The target is PTS sugar transporter subunit IIA from Mammaliicoccus.

Target sequence: MKSRIKNIYPELEILDAFSIYDISESFLKSHGVDYILSTVPVEGFSVPTIEVSPFLNKDDRNKINEMINDYRERYISSFKTVGPSLKDVIPEEHIETHVKAGSRNEAIQKSVAMLVNSNHVNAQYGTDIMMHLDKFGPYMVIGPNIALLHSNFENVNVPVSMSITHFEDGIDFGHDRFDPVKVVITLATSQPQIHLNALGQLSQIIMDEDARAELMKGEKAVIRQLIKKASQSEESV

Starting minibinder sequence: MSREEEREEKKEFFKAFMMAVLHILSNQGVDVTEEDIERFEKMVDEIEFDFIPPNDWFPAFMKFLQRLLENKKR

Co-folded model of the target and the binder:
């Protein structure tokens, strides 16, 4: 049965085939089990159980297909992307590399200045970011060496705008795990949800270890290529 | 770094990024409650990131976000 399921559904990770007496809630949790496929009735476990015959007939395959679709619906969604792409919200003048800053507040000011110079935000936008970080701590540091700066819509003059600032030297924001910050990404948006397409595309750069390492090198041409590539991925889905 | 440590770091990074997205929505007047944050954190704990490639992480979050926004309009 295990090999037949793997041949039909290669996208599934099949951990093992077990006797019902060998399965425990501790095992399910420690191995990240999403579903149980069983040839006998099984109940009382924290994960959904799907009863199938050993022959995997049409009805059994329909049950497995529903399981796969249910999993994809819960955790993977195909949205039609509406709104500007990442390349549309980060113009060339909003990318600076090897910038020098001696403090967190100087780094914030320099990152926001690109948006101020384009009149996409008022100068108060940077001040508001500094005040929020003073009051609530370094919560805008979101991952290894990256801060995502944002504030209220009241100082934003356009629907959405973003900047990327790469710093020559790392800057301490006070985060106990992700400091020093090498890249500051500043987002400004005045409309709910209009930024979501661009943020989805940004995540493809910052959460991919190889792309993130390239971003950290601070080469403008490479950063523009990463942005261009990420902007195209939503159209291919 | 071990594979388990890398998985936990990716999960923490994803959670922090999506918390930033929720904060941005809150800054725009969307009522993001502590219950909504708890639901989000539970969703993240239930996701097996080895089965979801990085390109699909944000679409999965978008489904959660769509449900959250629909509930606020009721």
């Amino acid at each position: 049965m295990k090999s037949r399921i793997k041949n039909i559904y290669p996208e599934l990770e099949i951990l093992d085939a077990f006797s019902i007496y060998d399965i425990s809630e501790s095992f399910l949790k420690s191995h990240g089990v999403d579903y149980i496929l069983s040839t006998v009735p099984v109940e009382g476990f924290s994960v959904p159980t799907i009863e199938v015959s050993p022959f995997l007939n049409k009805d059994d395959r329909n049950k497995i297909n529903e399981m796969i679709n249910d999993y994809r619906e819960r955790y993977i969604s195909s949205f039609k992307t509406v709104g500007p792409s990442l390349k549309d919200v980060i113009p060339e003048e909003h990318i600076e590399t090897h910038v020098k800053a001696g403090s967190r507040n100087e780094a914030i000011q320099k990152s926001v200045a690109m948006l101020v110079n384009s009149n996409h935000v008022n100068a108060q936008y940077g001040t508001d970011i500094m005040m929020h970080l003073d009051k609530f701590g370094p919560y805008m540091v979101i991952g290894p060496n990256i801060a995502l700066l944002h504030s209220n819509f009241e100082n934003v003059n356009v629907p959405v705008s973003m900047s990327i600032t790469h710093f020559e030297d790392g800057i301490d924001f006070g985060h106990d795990r992700f400091d020093p910050v090498k890249v500051v990404i500043t987002l400004a948006t005045s409309q709910p949800q209009i930024h979501l397409n661009a943020l989805g595309q940004l995540s493809q750069i910052i959460m991919d270890e190889d792309a993130r390492a390239e971003l950290m090198k601070g080469e403008k041409a490479v950063i523009r290529q990463l942005i261009k590539k990420a902007s195209q991925s939503e159209e291919s889905v | 770094m071990s594979r388990e440590e890398e998985r936990e770091e990716k999960k923490e990074f994803f959670k922090a990024f999506m918390m930033a997205v929720l904060h941005i929505l809150s800054n725009q007047g969307v009522d993001v409650t502590e219950e909504d944050i708890e639901r989000f954190e539970k969703m993240v704990d239930e996701i097996e990131f080895d089965f979801i490639p990085p390109n699909d992480w944000f679409p999965a979050f978008m489904k959660f976000l769509q449900r959250l926004l629909e509930n606020k309009k009721r």

Every structure and binding outcome here comes from prediction, and none has been measured.

## Positions 47 and 55

The variant with tryptophan in place of Ile47 and leucine in place of Asn55 looks, in prediction, like a worse binder than the starting design. Ile47, in a binder loop, rests against the target's Tyr75, whereas the bulkier tryptophan finds no lasting partner. On helix 3, Leu55 sits more firmly against the target's Gln204 than asparagine does. The binder shifts, and its Ile52 and Ala60 also leave Tyr75. Neither mutation can be blamed alone, and the start remains the working design.

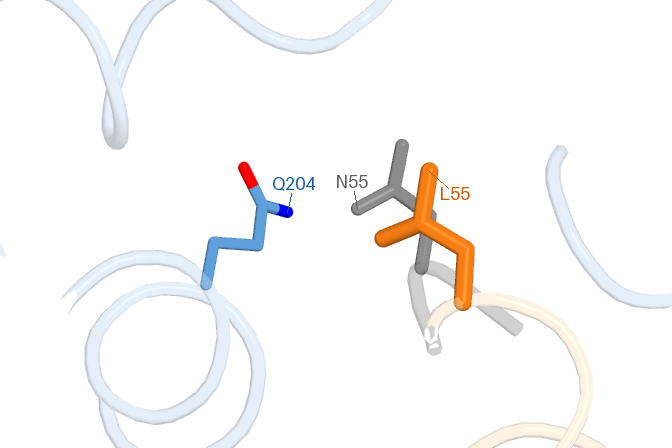
Leucine in place of Asn55 near target Gln204, with the old side chain gray, the new one orange and the target blue. Throughout, dashed lines are the polar contacts of just the one model drawn; the text follows the consensus of the predictions, so the two can differ.

## Position 69

With isoleucine in place of Leu69, the binder is predicted to bind more strongly. This helix 3 residue keeps its contact with the target's Gln193 and now reaches neighboring Pro192, as does the binder's Leu25. Isoleucine branches closer to the backbone, which may fit this spot better, even though the binder's Gln28 gives up a hydrogen bond to target Thr189. Ile69 joins the working design.

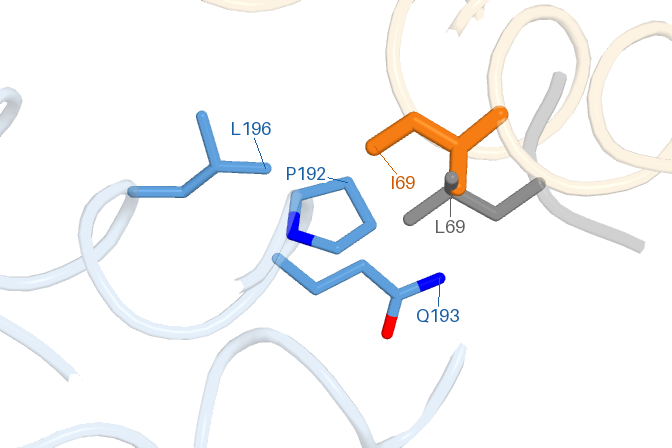
Isoleucine in place of Leu69, beside target Pro192, Gln193 and Leu196.

## Position 6

Relative to the working design, arginine in place of Glu6 makes the predicted interaction neither appreciably stronger nor weaker. Glu6, on helix 1, lies near the target's Glu209, so reversing its charge could turn repulsion into attraction. But the arginine only grazes Glu209, suggesting that this position is too peripheral to matter much. Glu6 stays.

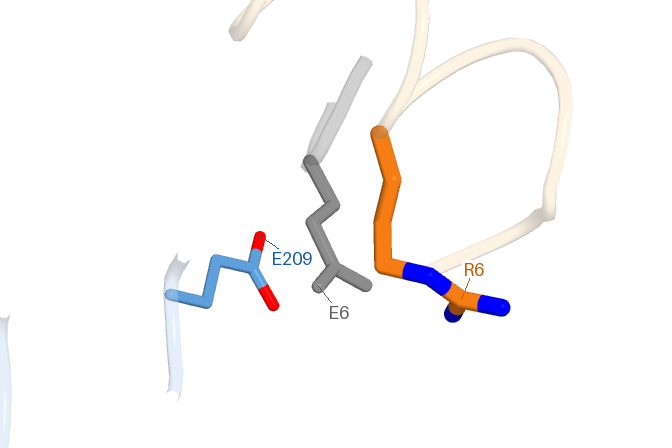
Arginine in place of Glu6, near target Glu209.

## Position 56

What tyrosine in place of Asp56 does to predicted binding is strengthen it. The aspartate, on helix 3, forms a salt bridge with the target's Arg72, while tyrosine lies against both Arg72 and Ile76. A broad ring can cover nonpolar surface that a short acid cannot. The binder also shifts, bringing its Pro54 against target Met207 and Asp208, so the benefit may be partly indirect. Tyr56 is carried forward.

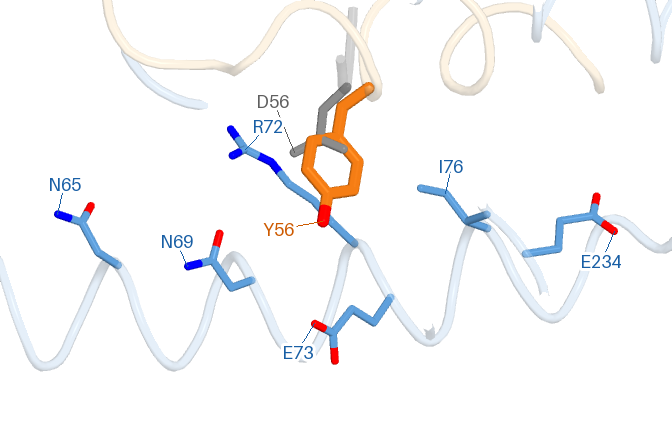
Tyrosine in place of Asp56, with target residues including Arg72, Glu73 and Ile76.

## Position 13

The variant with tyrosine in place of Phe13 is predicted to be a worse binder than the working design. Phe13, on helix 1, nestles among the target's Ile142, Gly143, Pro144, Ile206, Met207 and Arg212. Tyrosine keeps Pro144 and Met207 and picks up Phe178, but loses the rest. Its added hydroxyl probably fits poorly in this largely nonpolar pocket and displaces the ring. Phe13 stays.

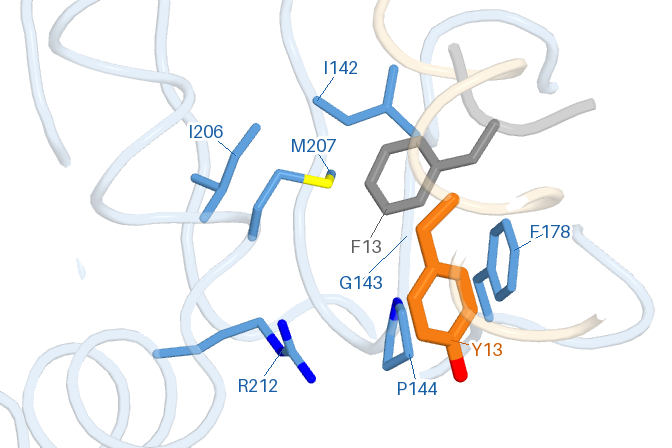
Tyrosine in place of Phe13, among target Ile142, Pro144, Phe178, Ile206 and Met207.

## Position 54

With arginine in place of Pro54, the binder is expected to bind far more weakly. Proline, at the start of helix 3, touches the target's Met207 and Asp208, whereas arginine meets Gln204. The binder's Trp57 also loses target Met207, and its Leu65 loses target Leu196. A compact, rigid residue may seat this helix in a way that a long, charged one cannot. Pro54 is retained.

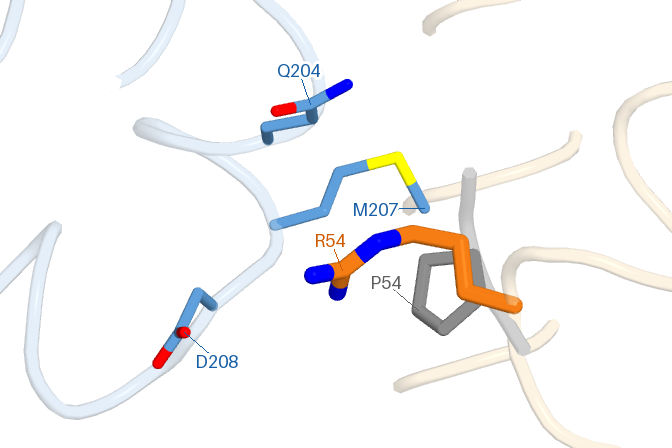
Arginine in place of Pro54, near target Gln204, Met207 and Asp208.

## Position 58

Relative to the working design, tyrosine in place of Phe58 leaves the modelled interaction about as strong. Either ring extends from helix 3 to the target's Leu199 and Gly200, and tyrosine trades a nonpolar contact with Leu196 for a hydrogen bond to its backbone. Losses elsewhere, including the contact between binder Val21 and target Leu199, may offset that bond. The mutation is not adopted here.

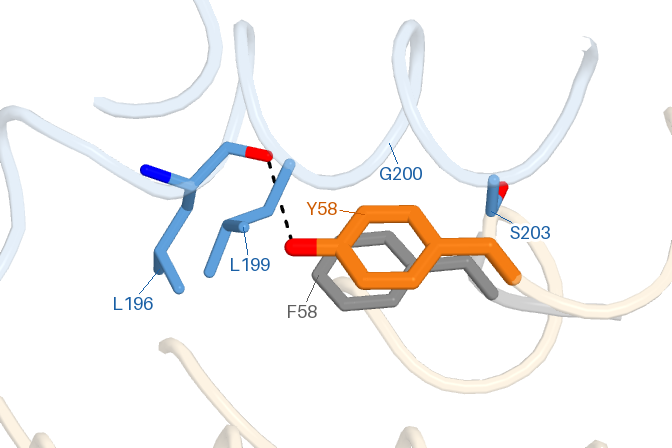
Tyrosine in place of Phe58, beside target Leu196, Leu199, Gly200 and Ser203.

## Position 17

What methionine in place of Phe17 does to computed binding is weaken it greatly. From the middle of helix 1, Phe17 contacts the target's Ile142, Leu148, Leu199, Ser203, Ile206 and Met207. Methionine is also hydrophobic, but it misses Ile142 and Leu148. A slim, flexible chain apparently cannot fill this site as a flat ring does. Phe17 stays.

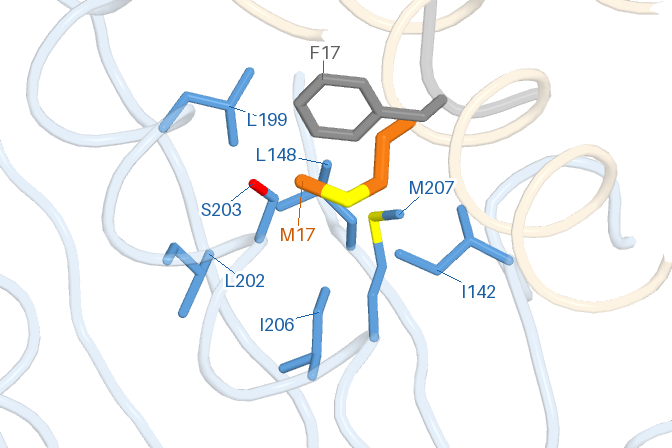
Methionine in place of Phe17, among target Ile142, Leu148, Leu199, Ile206 and Met207.

## Positions 13 and 28

The variant with tyrosine in place of Phe13 and asparagine in place of Gln28 looks like a worse binder than the working design in the predictions. Tyr13 again loses much of its pocket, including the target's Ile142 and Ile206. Farther along helix 1, the shorter Asn28 keeps glutamine's hydrogen bond to the backbone of target Gln191, but touches Thr189 without hydrogen bonding to it. Tyr13 alone gives a similar setback, so this says little against Asn28. The pair is dropped.

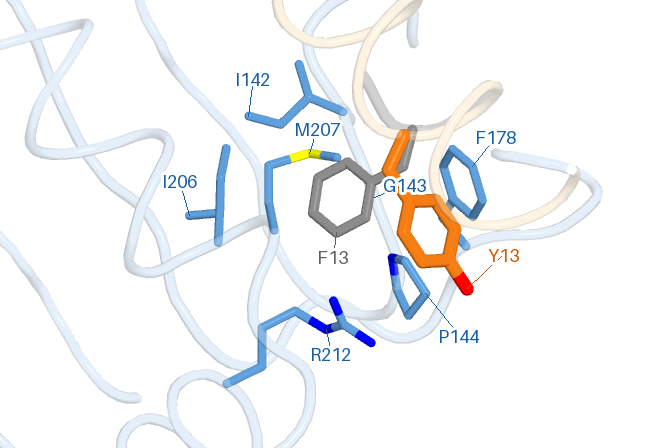
Tyrosine in place of Phe13, with target Ile142, Gly143, Pro144, Phe178 and Met207.

## Positions 28 and 58

With asparagine in place of Gln28 and tyrosine in place of Phe58, the binder is predicted to bind more strongly. Asn28 gives up hydrogen bonding to Thr189 but lies along the target loop from Thr189 to Pro192, still bonded to the Gln191 backbone. Next door, the binder's Asn27 gains a hydrogen bond to the backbone of target Ser151, while Tyr58 again bonds to that of target Leu196.

Tyr58 alone makes little difference, so the gain may come from the shorter amide sitting closer to the loop, or from the two mutations cooperating. Asn28 is untested alone. Both enter the working design.

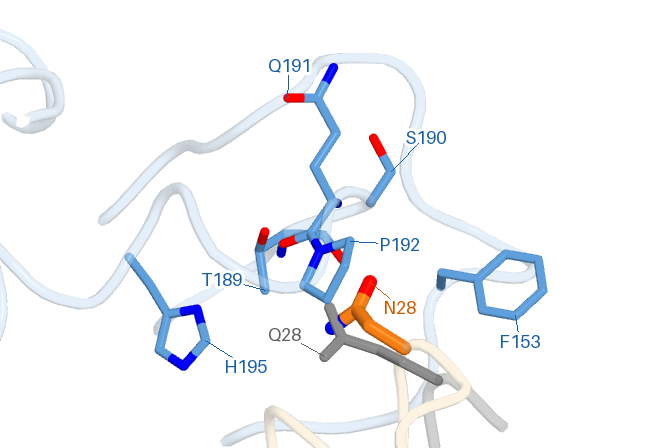
Asparagine in place of Gln28, beside target Thr189, Ser190, Gln191 and Pro192.

## Histidine at position 17

Relative to the working design, histidine in place of Phe17 makes the predicted interaction far weaker. The binder can no longer be placed reliably, so there are no new contacts to interpret. Histidine keeps a ring, but a smaller and more polar one, which plausibly suits the target's Leu148, Leu199 and Ile206 poorly. Phe17 remains.

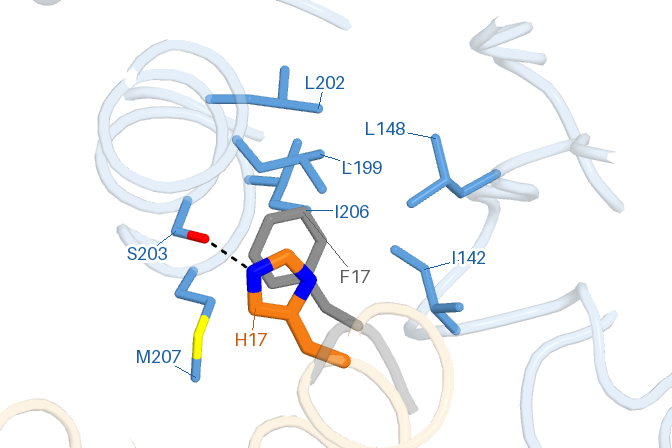
Histidine in place of Phe17, with target Ile142, Leu148, Leu199, Ile206 and Met207.

## Position 13 in a new background

What tyrosine in place of Phe13 does to predicted binding, with Asn28 and Tyr58 now present, is weaken it sharply. Of the target pocket around phenylalanine, tyrosine touches only Pro144 and Met207, this time without reaching Phe178. The binder's Glu9 and Glu12 also lose close contact with target Pro144 and Arg177, respectively, suggesting that the disturbance spreads along helix 1. The working design is unchanged.

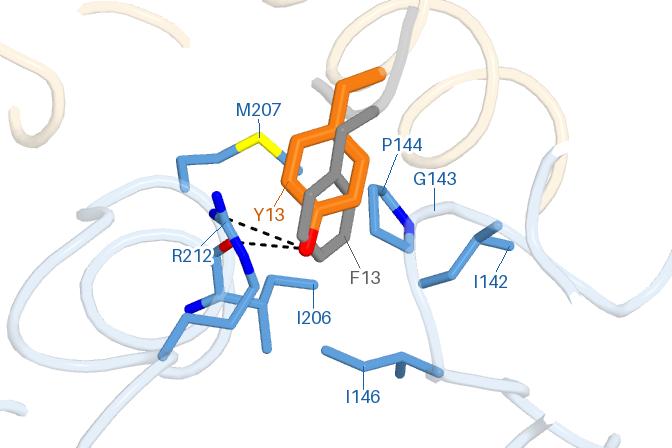
Tyrosine in place of Phe13, near target Ile142, Pro144, Ile146, Ile206 and Met207.

## Position 18

The variant with phenylalanine in place of Met18 is modelled as a far worse binder than the working design. Met18, on helix 1, has no consistent contact with the target, and the new ring merely brushes its Met207. Meanwhile the binder's Pro54 and Trp57 both lose Met207, and Asn28 loses its hydrogen bond to target Gln191. The rigid ring may crowd the binder's own helices out of position. Met18 stays.

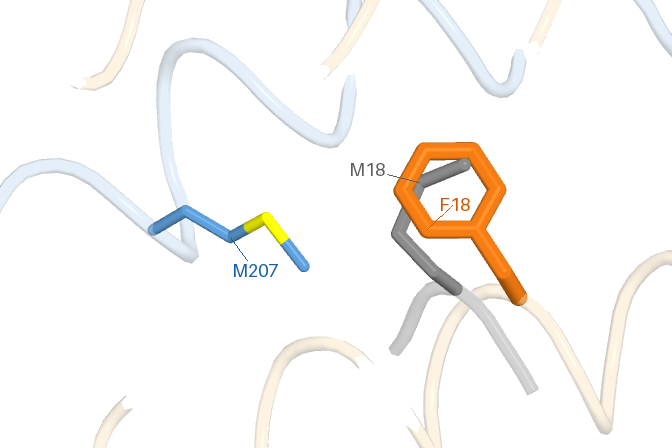
Phenylalanine in place of Met18, near target Met207.

## Position 17 in a new background

With methionine in place of Phe17, the updated working design is predicted to bind far more weakly. This time methionine reaches the target's Ile142 but misses Leu148 and Met207, and the binder's Asn27 loses its hydrogen bond to target Ser151. Both methionine variants lose Leu148, supporting the idea that this side chain cannot span the pocket. The mutation is discarded.

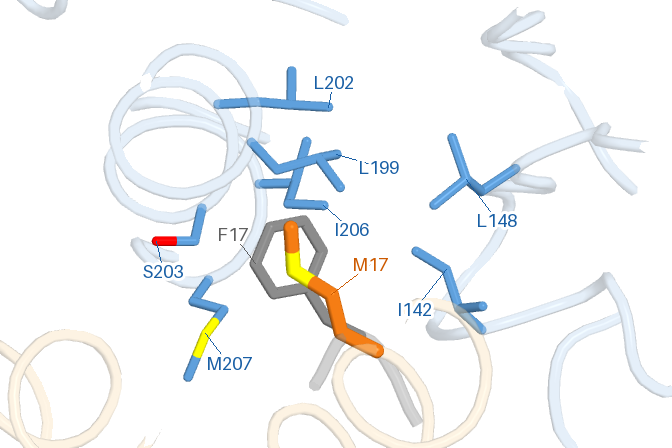
Methionine in place of Phe17, beside target Ile142, Leu148, Leu199, Ser203 and Met207.

## Positions 6 and 13

Relative to the working design, arginine in place of Glu6 together with tyrosine in place of Phe13 makes the computed interaction weaker. Neither residue at position 6 engages the target consistently. Tyr13 once more loses the target's Ile142, Gly143, Ile206 and Arg212 while meeting Phe178. The setback is milder than with Tyr13 alone in this background, for reasons the contacts leave unclear. Neither mutation is kept.

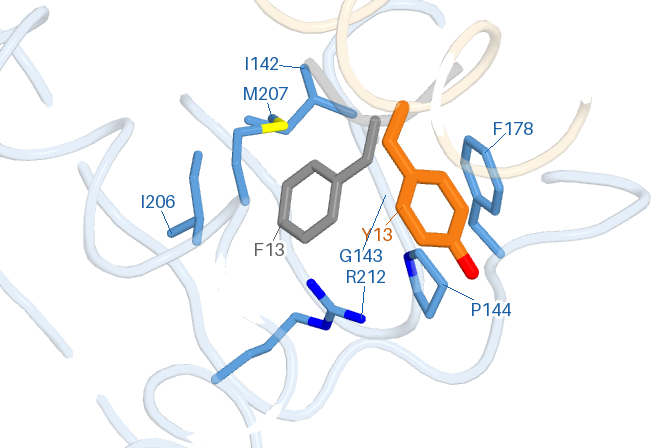
Tyrosine in place of Phe13, among target Ile142, Pro144, Phe178, Met207 and Arg212.

## What this target wants

The best design overall has asparagine in place of Gln28, tyrosine in place of both Asp56 and Phe58, and isoleucine in place of Leu69. It is predicted to bind far better than the start, with a confidently modelled interface.

Final sequence: MSREEEREEKKEFFKAFMMAVLHILSNNGVDVTEEDIERFEKMVDEIEFDFIPPNYWYPAFMKFLQRLIENKKR

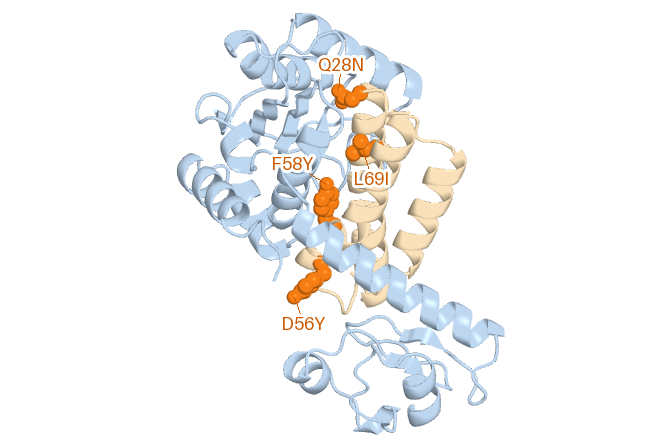
The final complex, with the target pale blue, the binder pale orange and side chains that differ from the start as orange spheres.

The predictions favor an interface built around helix 1, with phenylalanines at binder positions 13 and 17 filling the hydrophobic site lined by the target's Ile142, Leu148, Ile206 and Met207. At the far end of that helix, they favor small amides, Asn27 and Asn28, that hydrogen bond to the backbone of target loops.

On helix 3, they favor keeping Pro54 and Trp57 against target Met207, with isoleucine at 69 and, when paired with Asn28, tyrosine at 58. Tyrosine is also preferred to aspartate at 56, although it is not among the steady contacts in the final complex and its role is uncertain.

Reversing the charge at binder position 6 brings no predicted gain by itself. The changes to avoid, by these predictions, are a hydroxyl on the ring at 13, a flexible or polar replacement at 17, a bulky ring at 18, a long, charged side chain at 54, and the pairing of Trp47 with Leu55.